# Changing a minibinder against an HTH cro/C1-type domain-containing protein

The target is an HTH cro/C1-type domain-containing protein from Cytophagales, possibly one domain of it.

Target sequence: MKGDRGKYIDLKRLAENLGSLREQANLSIMGLEVVIGFSSDHLRQLENENNTVYPNTSTLSAFATLYDVTIDDLLKKKDVKLGSNLTLLNNFFTKHTLNDEYKFDKNSLPSFIKKHVLTLPQMIEGIRVSEIMKLFPDRNLNSKELSRELNRLYIKGIIDKFDKTGKGSVFFYRLKK

Starting binder: MMTDRELLQFLLDNPFSDDEIERLIFEYAERVLRGDRGRGRKRRVDRLYFRVQREFLEAKRARR

Structure prediction before any mutation:
């Protein structure tokens, strides 16, 4: 990809297709990380419609094998569907029948944050991860995953992150002013 | 002390059943991580198992 014209790879189409295929496969990002071997941060990056990072060929090959599609399907096809030879995916869920954390959830952490956290009144002045977790006890929120996702929003310029005490021990998140 | 590449070549060169291939990959992953006694070992074994299985399937797709 380096040295090639990047306009031949539609990263937005790829992000859409990867997100759609993951939903069709009934995989959470956590489940996908285990079955495909890439970090959750990298997987979320590739599924982000505003992603600017180009995947290498081995990354595309891994998705093509997992979802049983061609690399061309991943890069170009509208309304891409899972293929019929899903050996890796089927073996994964057979081993993890009881692992709900590996299954797709429409109320995923990114969707939950967008709908329920960013709309909190406390997001005006600032809220820390532990406070968010206390407001939604039934969601079984993971502190590390919540922090990671909020920090991603901060890096993307969607929210602010600050240290209320100045000691670097606890970070608060708020809407951009 | 068999490597990932050596295991993959062994699996590709022999007419193992799907069940045998899965067992051999699992045994490999357990062997590689036999000294790992930390929390999350099971997850790390799973990650290695699925990575090797994926690499095997990729190699099979390229052959046919």
């Amino acid at each position: 990809m380096k040295g090639d014209r990047g306009k031949y790879i539609d990263l937005k189409r790829l992000a859409e297709n990867l997100g759609s295929l993951r939903e069709q496969a009934n995989l959470s990002i956590m489940g996908l990380e285990v079955v495909i071997g890439f970090s959750s941060d990298h997987l979320r990056q590739l599924e982000n419609e505003n992603n600017t990072v180009y995947p290498n060929t081995s990354t595309l090959s891994a998705f093509a094998t997992l979802y049983d599609v061609t690399i061309d399907d991943l890069l170009k096809k509208k309304d891409v569907k899972l293929g019929s030879n899903l050996t890796l995916l089927n073996n994964f869920f057979t081993k993890h029948t009881l692992n709900d954390e590996y299954k797709f959830d429409k109320n995923s952490l990114p969707s939950f944050i967008k709908k329920h956290v960013l709309t909190l009144p406390q997001m005006i002045e600032g809220i820390r991860v532990s406070e968010i977790m206390k407001l939604f006890p039934d969601r079984n929120l993971n502190s590390k995953e919540l922090s990671r996702e909020l920090n991603r929003l901060y890096i993307k310029g969607i929210i602010d992150k600050f240290d209320k005490t100045g000691k670097g021990s606890v970070f608060f998140y708020r809407l951009k002013k | 002390m068999m490597t990932d590449r050596e295991l993959l070549q062994f699996l590709l060169d022999n007419p193992f059943s799907d069940d045998e291939i899965e067992r051999l990959i699992f045994e490999y992953a357990e062997r590689v991580l036999r000294g790992d006694r930390g929390r999350g070992r099971k997850r790390r074994v799973d990650r290695l198992y699925f990575r090797v299985q994926r690499e095997f399937l990729e190699a099979k797709r390229a052959r046919r």

Every structure and binding effect described here is predicted by computation, not measured.

## What happens when the binder takes Arg43 to Ser, Asp46 to Gln and Leu57 to Phe?

The variant scores far below the parent, here the starting design, and cannot be placed reliably on the target. All three positions lie in the binder's third helix. In the parent, Arg43 and Asp46 form salt bridges with target Glu33 and Lys95, and Leu57 rests against target Thr87 and Leu88. Neutral Ser and Gln cannot form those bridges, and Phe may crowd the site.

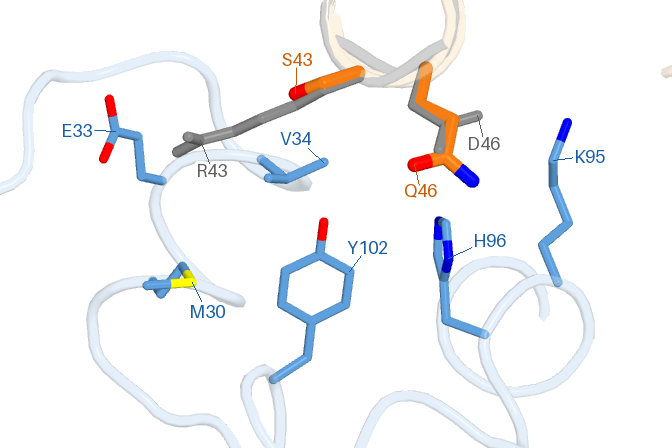
Asp46 to Gln and Arg43 to Ser, overlaid on the parent's pose near target Glu33, Lys95 and His96, with old side chains gray, new ones orange and target residues blue. These views use one predicted model apiece and draw its polar contacts as dashes; the text follows the consensus of the predictions, so the two can differ.

## How do Arg43 to Val, Asp46 to Asn, Arg54 to Leu and Glu58 to Leu fare?

This step is computed to be strongly unfavorable, leaving the binding pose uncertain. The same two charges go, along with Arg54's hydrogen bond to the backbone of target Ile36 and Glu58's bonds to target Ser61 and Ala62. Leucine side chains cannot hydrogen-bond, so the combined polar loss may be too great.

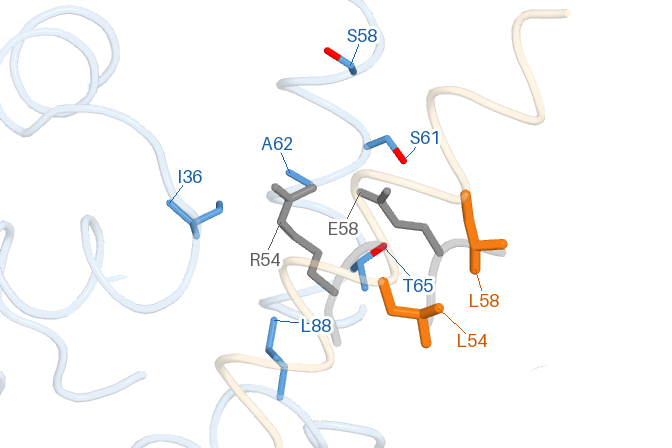
Glu58 to Leu and Arg54 to Leu, overlaid on the parent's pose near target Ile36, Ser61 and Ala62.

## What do Arg54 to Leu and Arg61 to Phe do?

The pair scores below the parent and yields no dependable pose. Arg61, near the end of the third helix, lies against target Thr65, pairs with target Asp68 and hydrogen-bonds to the backbone of target Val69. Phe could replace only the packing, though Leu54 may equally be responsible.

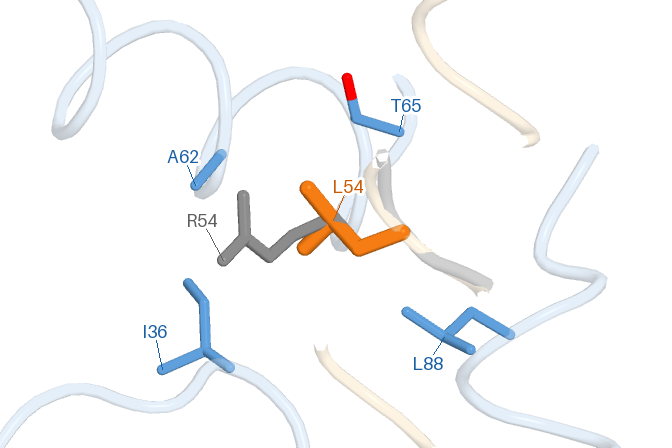
Arg54 to Leu beside target Ile36, Ala62, Thr65 and Leu88.

## What is the effect of Arg43 to Asp with Phe50 to Leu?

The predicted effect is strongly negative, with no trustworthy placement. Asp43 would bring a like charge toward target Glu33. In the middle of the third helix, Phe50 fits among target Val35, Asn91, Phe92 and Lys95, a largely nonpolar patch that the smaller Leu probably covers less well.

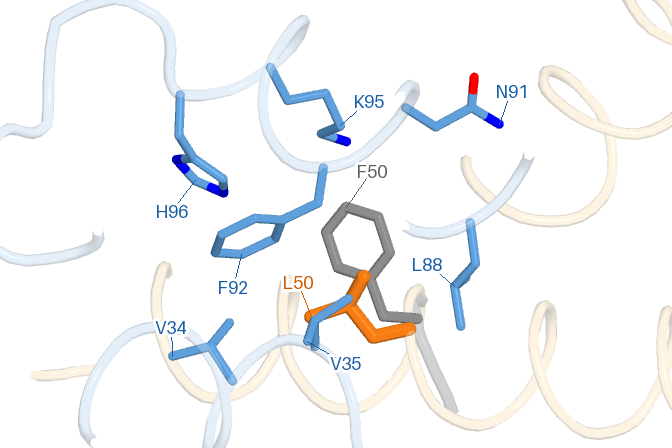
Phe50 to Leu, overlaid on the parent's pose near target Val35, Phe92 and Lys95.

## How does the design respond to Glu22 to Tyr and Phe50 to Gln?

The calculation heavily disfavors them and settles on no pose. Glu22, in the second helix, hydrogen-bonds to target Asn91 in the parent. Tyr is much bulkier, while Gln50 would put a polar amide where the ring meets target Val35 and Phe92.

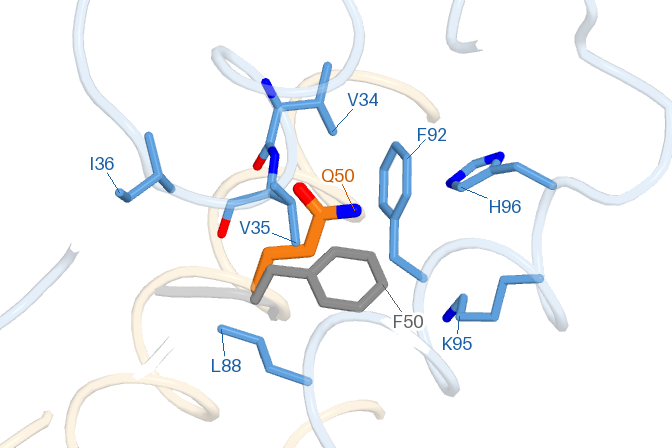
Phe50 to Gln, overlaid on the parent's pose near target Val35, Leu88 and Phe92.

## What comes of Asp46 to His, Phe50 to Met and Arg54 to Glu?

Together they score far below the parent, and the docking is unresolved. His46 gives up the negative charge facing target Lys95, and Met50 lacks the ring's broad surface. Glu54 would bring an acid toward target Ala62 and Leu88. Any of these could contribute.

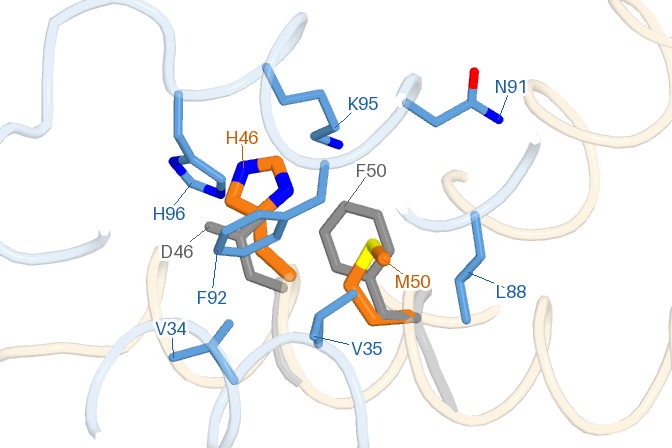
Phe50 to Met and Asp46 to His, overlaid on the parent's pose near target Phe92, Lys95 and His96.

## Where do Asp46 to Glu and Arg61 to Glu leave the design?

It scores about level with the parent, which stays in place. Glu46, one carbon longer than Asp, keeps both the salt bridge to target Lys95 and the hydrogen bond to target His96. Glu61 makes no lasting contact, so Arg61 appears dispensable in this setting. New hydrogen bonds, from Arg47 to the backbone of target Gly37 and from Glu58 to target Thr65, may offset that and other losses.

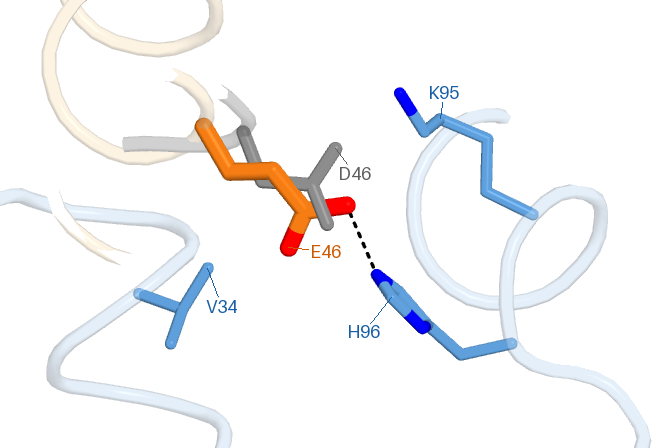
Asp46 to Glu beside target Val34, Lys95 and His96.

## What follows from Arg43 to Ile, Tyr49 to Arg, Phe50 to Leu and Arg54 to Trp?

The set is computed to be very unfavorable and has no credible pose. Tyr49 only grazes target Lys95, but Arg there could repel it. The step also removes Arg43's salt bridge and Phe50's ring, and puts a rigid indole in place of flexible Arg54.

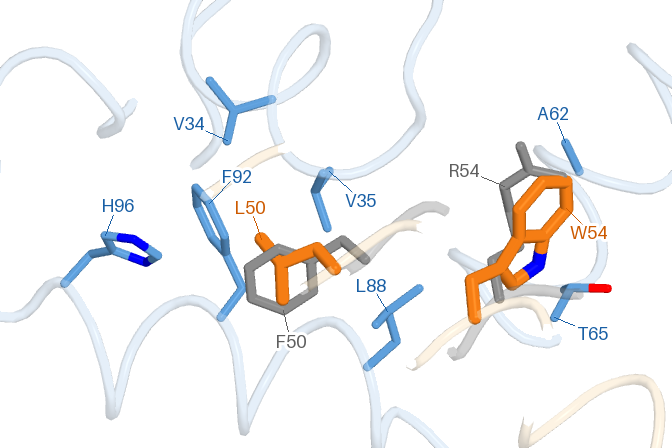
Phe50 to Leu and Arg54 to Trp near target Val35, Thr65, Leu88 and Phe92.

## How about Asp46 to Glu, Arg54 to Lys, Glu58 to Leu and Arg61 to Phe?

The variant falls far below the parent, with its position on the target unclear. Glu46 kept its contacts in the seventh step, so suspicion falls on the other changes. Leu58 and Phe61 remove polar links along target Ser61 to Val69, and Lys54 may not reproduce arginine's backbone bond.

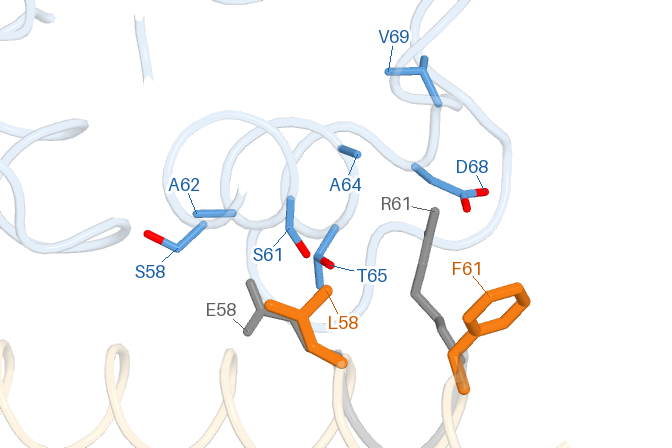
Arg61 to Phe and Glu58 to Leu, overlaid on the parent's pose near target Ser61, Thr65 and Asp68.

## What results from Asp46 to Ile, Arg47 to Ile, Phe50 to Ile and Leu57 to Val?

The predicted effect is negative and large, and no reliable complex emerges. Asp46's bridge to target Lys95 and Arg47's to target Glu33 become impossible, and two packing residues shrink. Ile and Val also branch close to the backbone, which may destabilize the third helix.

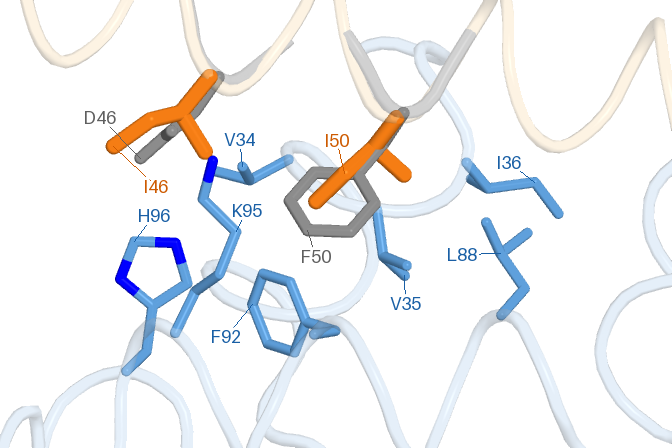
Phe50 to Ile and Asp46 to Ile, overlaid on the parent's pose near target Val35, Phe92 and Lys95.

## What happens with Glu22 to Met, Val32 to Arg, Asp46 to Glu and Arg54 to Met?

This variant scores above the parent and replaces it. Met54 gives up the bond to target Ile36 but extends the packing from target Ala62 and Leu88 to Thr65 and Leu66. An unbranched, nonpolar chain plausibly suits this surface.

Met22 leans on target Asn91 instead of hydrogen-bonding to it, and Arg32, in the second helix, makes no steady target contact. Glu46 keeps the bond to target His96 and lies against target Val34 and Lys95 without a salt bridge. Elsewhere, Gln53 gains a hydrogen bond to target Asn91 and Arg43 loses its contacts. No single change can take the credit.

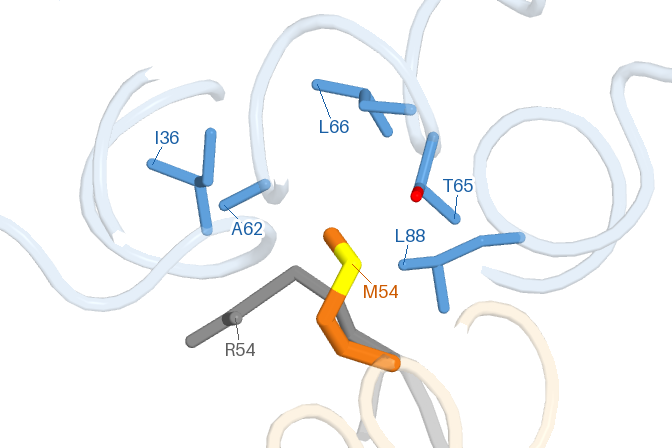
Arg54 to Met among target Ala62, Thr65, Leu66 and Leu88.

## What do Leu8 to Val and Ile21 to Val do?

The calculation favors the pair, and both are carried forward. These positions, in the first and second helices, have no steady target contact before or after, and Arg47 loses its salt bridge to target Glu33. The contacts do not explain the gain.

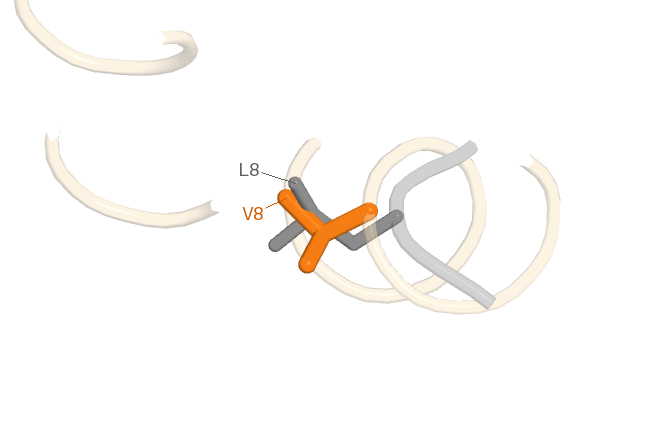
Leu8 to Val, with no target residue close enough to be drawn.

## How do Tyr49 to Leu, Phe50 to Ile and Glu58 to Ile compare?

They score below the parent. By now Tyr49 hydrogen-bonds to target Asn91 and rests on target Lys95, and Leu49 does neither. Phe50 reaches target Val34, Val35, Leu88, Phe92 and Lys95, whereas Ile50 retains only Val35. Ile58 still lies against the target but loses the hydrogen bonds to its Ser61 and Ala62. This thinner interface probably accounts for the drop.

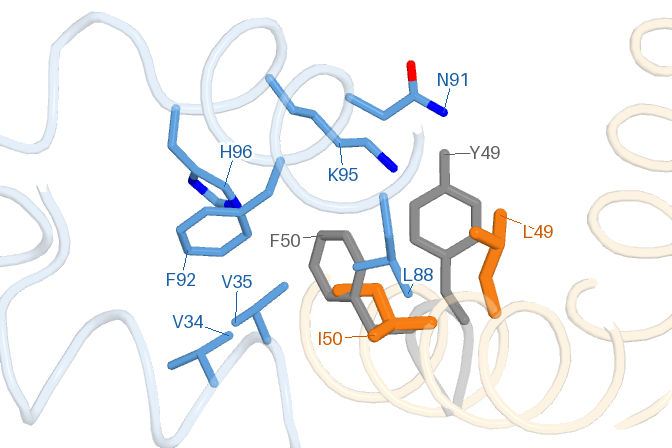
Phe50 to Ile and Tyr49 to Leu near target Val35, Asn91, Phe92 and Lys95.

## What is the effect of Glu46 to Thr, Gln53 to Lys, Met54 to Pro and Arg61 to Leu?

The step is strongly disfavored, and the pose becomes uncertain. Proline is likely to disrupt the third helix just where Met54 meets target Ala62, Thr65 and Leu88. Thr46 may be too short to reach target His96, Lys53 brings charge beside target Leu88, and Leu61 cannot pair with target Asp68.

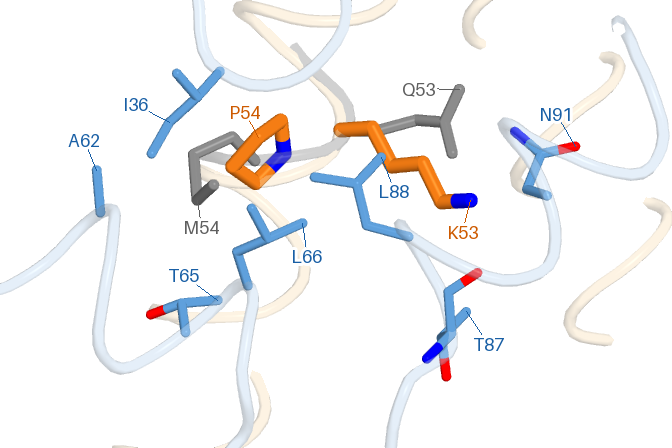
Met54 to Pro and Gln53 to Lys, overlaid on the parent's pose near target Thr65, Leu88 and Asn91.

## What comes of Phe16 to Ala, Gln53 to Leu and Lys60 to Arg?

The predicted effect is positive, and this variant becomes the parent. Leu53 drops the hydrogen bond to target Asn91 but stays against target Leu88, a natural nonpolar partner. Arg60 just brushes target Thr87, and loop position 16 makes no steady target contact as Phe or Ala. Meanwhile binder Asp18 gains a hydrogen bond and packing with target Thr87, while Glu46 and Phe50 lose some packing. The benefit may come from this resettling as a whole.

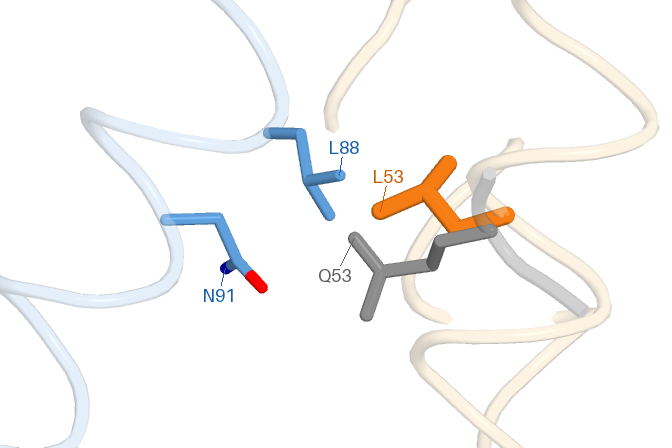
Gln53 to Leu beside target Leu88 and Asn91.

## How do Arg47 to Thr, Glu58 to Lys, Arg60 to Val and Arg61 to Gln fare?

They score far below the parent, without a convincing pose. Thr47 probably cannot reach the backbone of target Val34 as Arg does. Lys58 reverses the charge facing target Ser61, Gln61 cannot form the salt bridge to target Asp68, and Val60 is poorly suited to a helix.

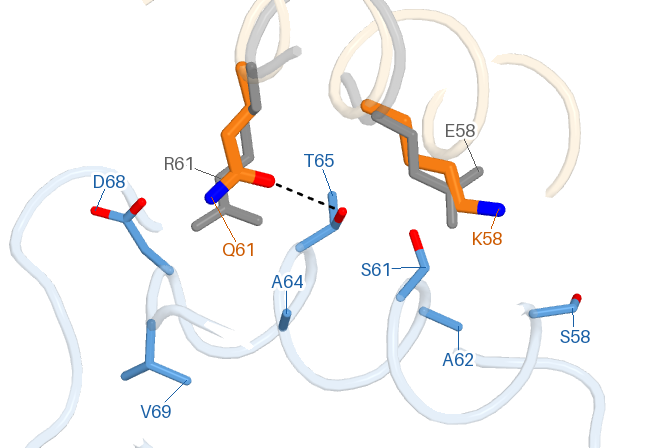
Glu58 to Lys and Arg61 to Gln near target Ser61, Thr65 and Asp68.

## Which design comes out best?

The design from the fifteenth step does, scoring far above the start with a confidently predicted interface. It carries Leu8 to Val, Phe16 to Ala, Ile21 to Val, Glu22 to Met, Val32 to Arg, Asp46 to Glu, Gln53 to Leu, Arg54 to Met and Lys60 to Arg.

Final binder: MMTDRELVQFLLDNPASDDEVMRLIFEYAERRLRGDRGRGRKRRVERLYFRVLMEFLEARRARR

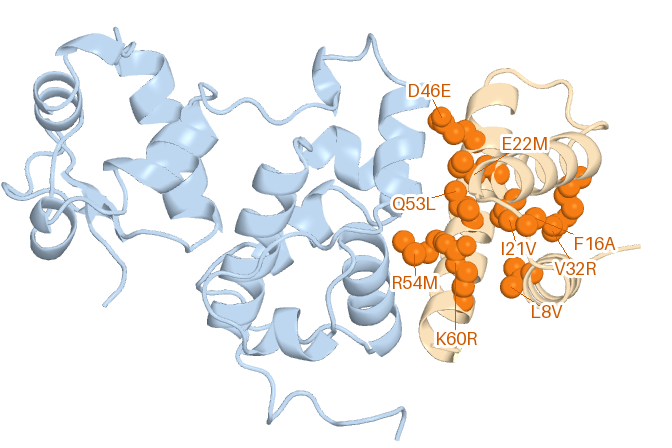
The final complex, with the target pale blue, the binder pale orange and side chains that differ from the start as orange spheres.

## What does this target want from a binder?

The predictions favor a nonpolar stripe along the binder's third helix: aromatic Phe50 against target Val35, Leu88 and Phe92, Leu53 and Leu57 around target Leu88, and flexible Met54 across target Ala62, Thr65 and Leu88.

Around it they favor polar partners: an acid at binder position 46 for target His96, Arg47 for the backbone of target Val34, Tyr49 for target Asn91 and Glu58 for target Ser61. Arg61 pairs with target Asp68, though one variant does without it at no net cost. From the second helix, Asp18 and Met22 meet target Thr87 and Asn91.

The calculations argue against replacing Phe50 or Glu58, removing the acid at position 46, or putting proline or several Ile and Val residues into the third helix. Since every step combines changes, these preferences remain inferences.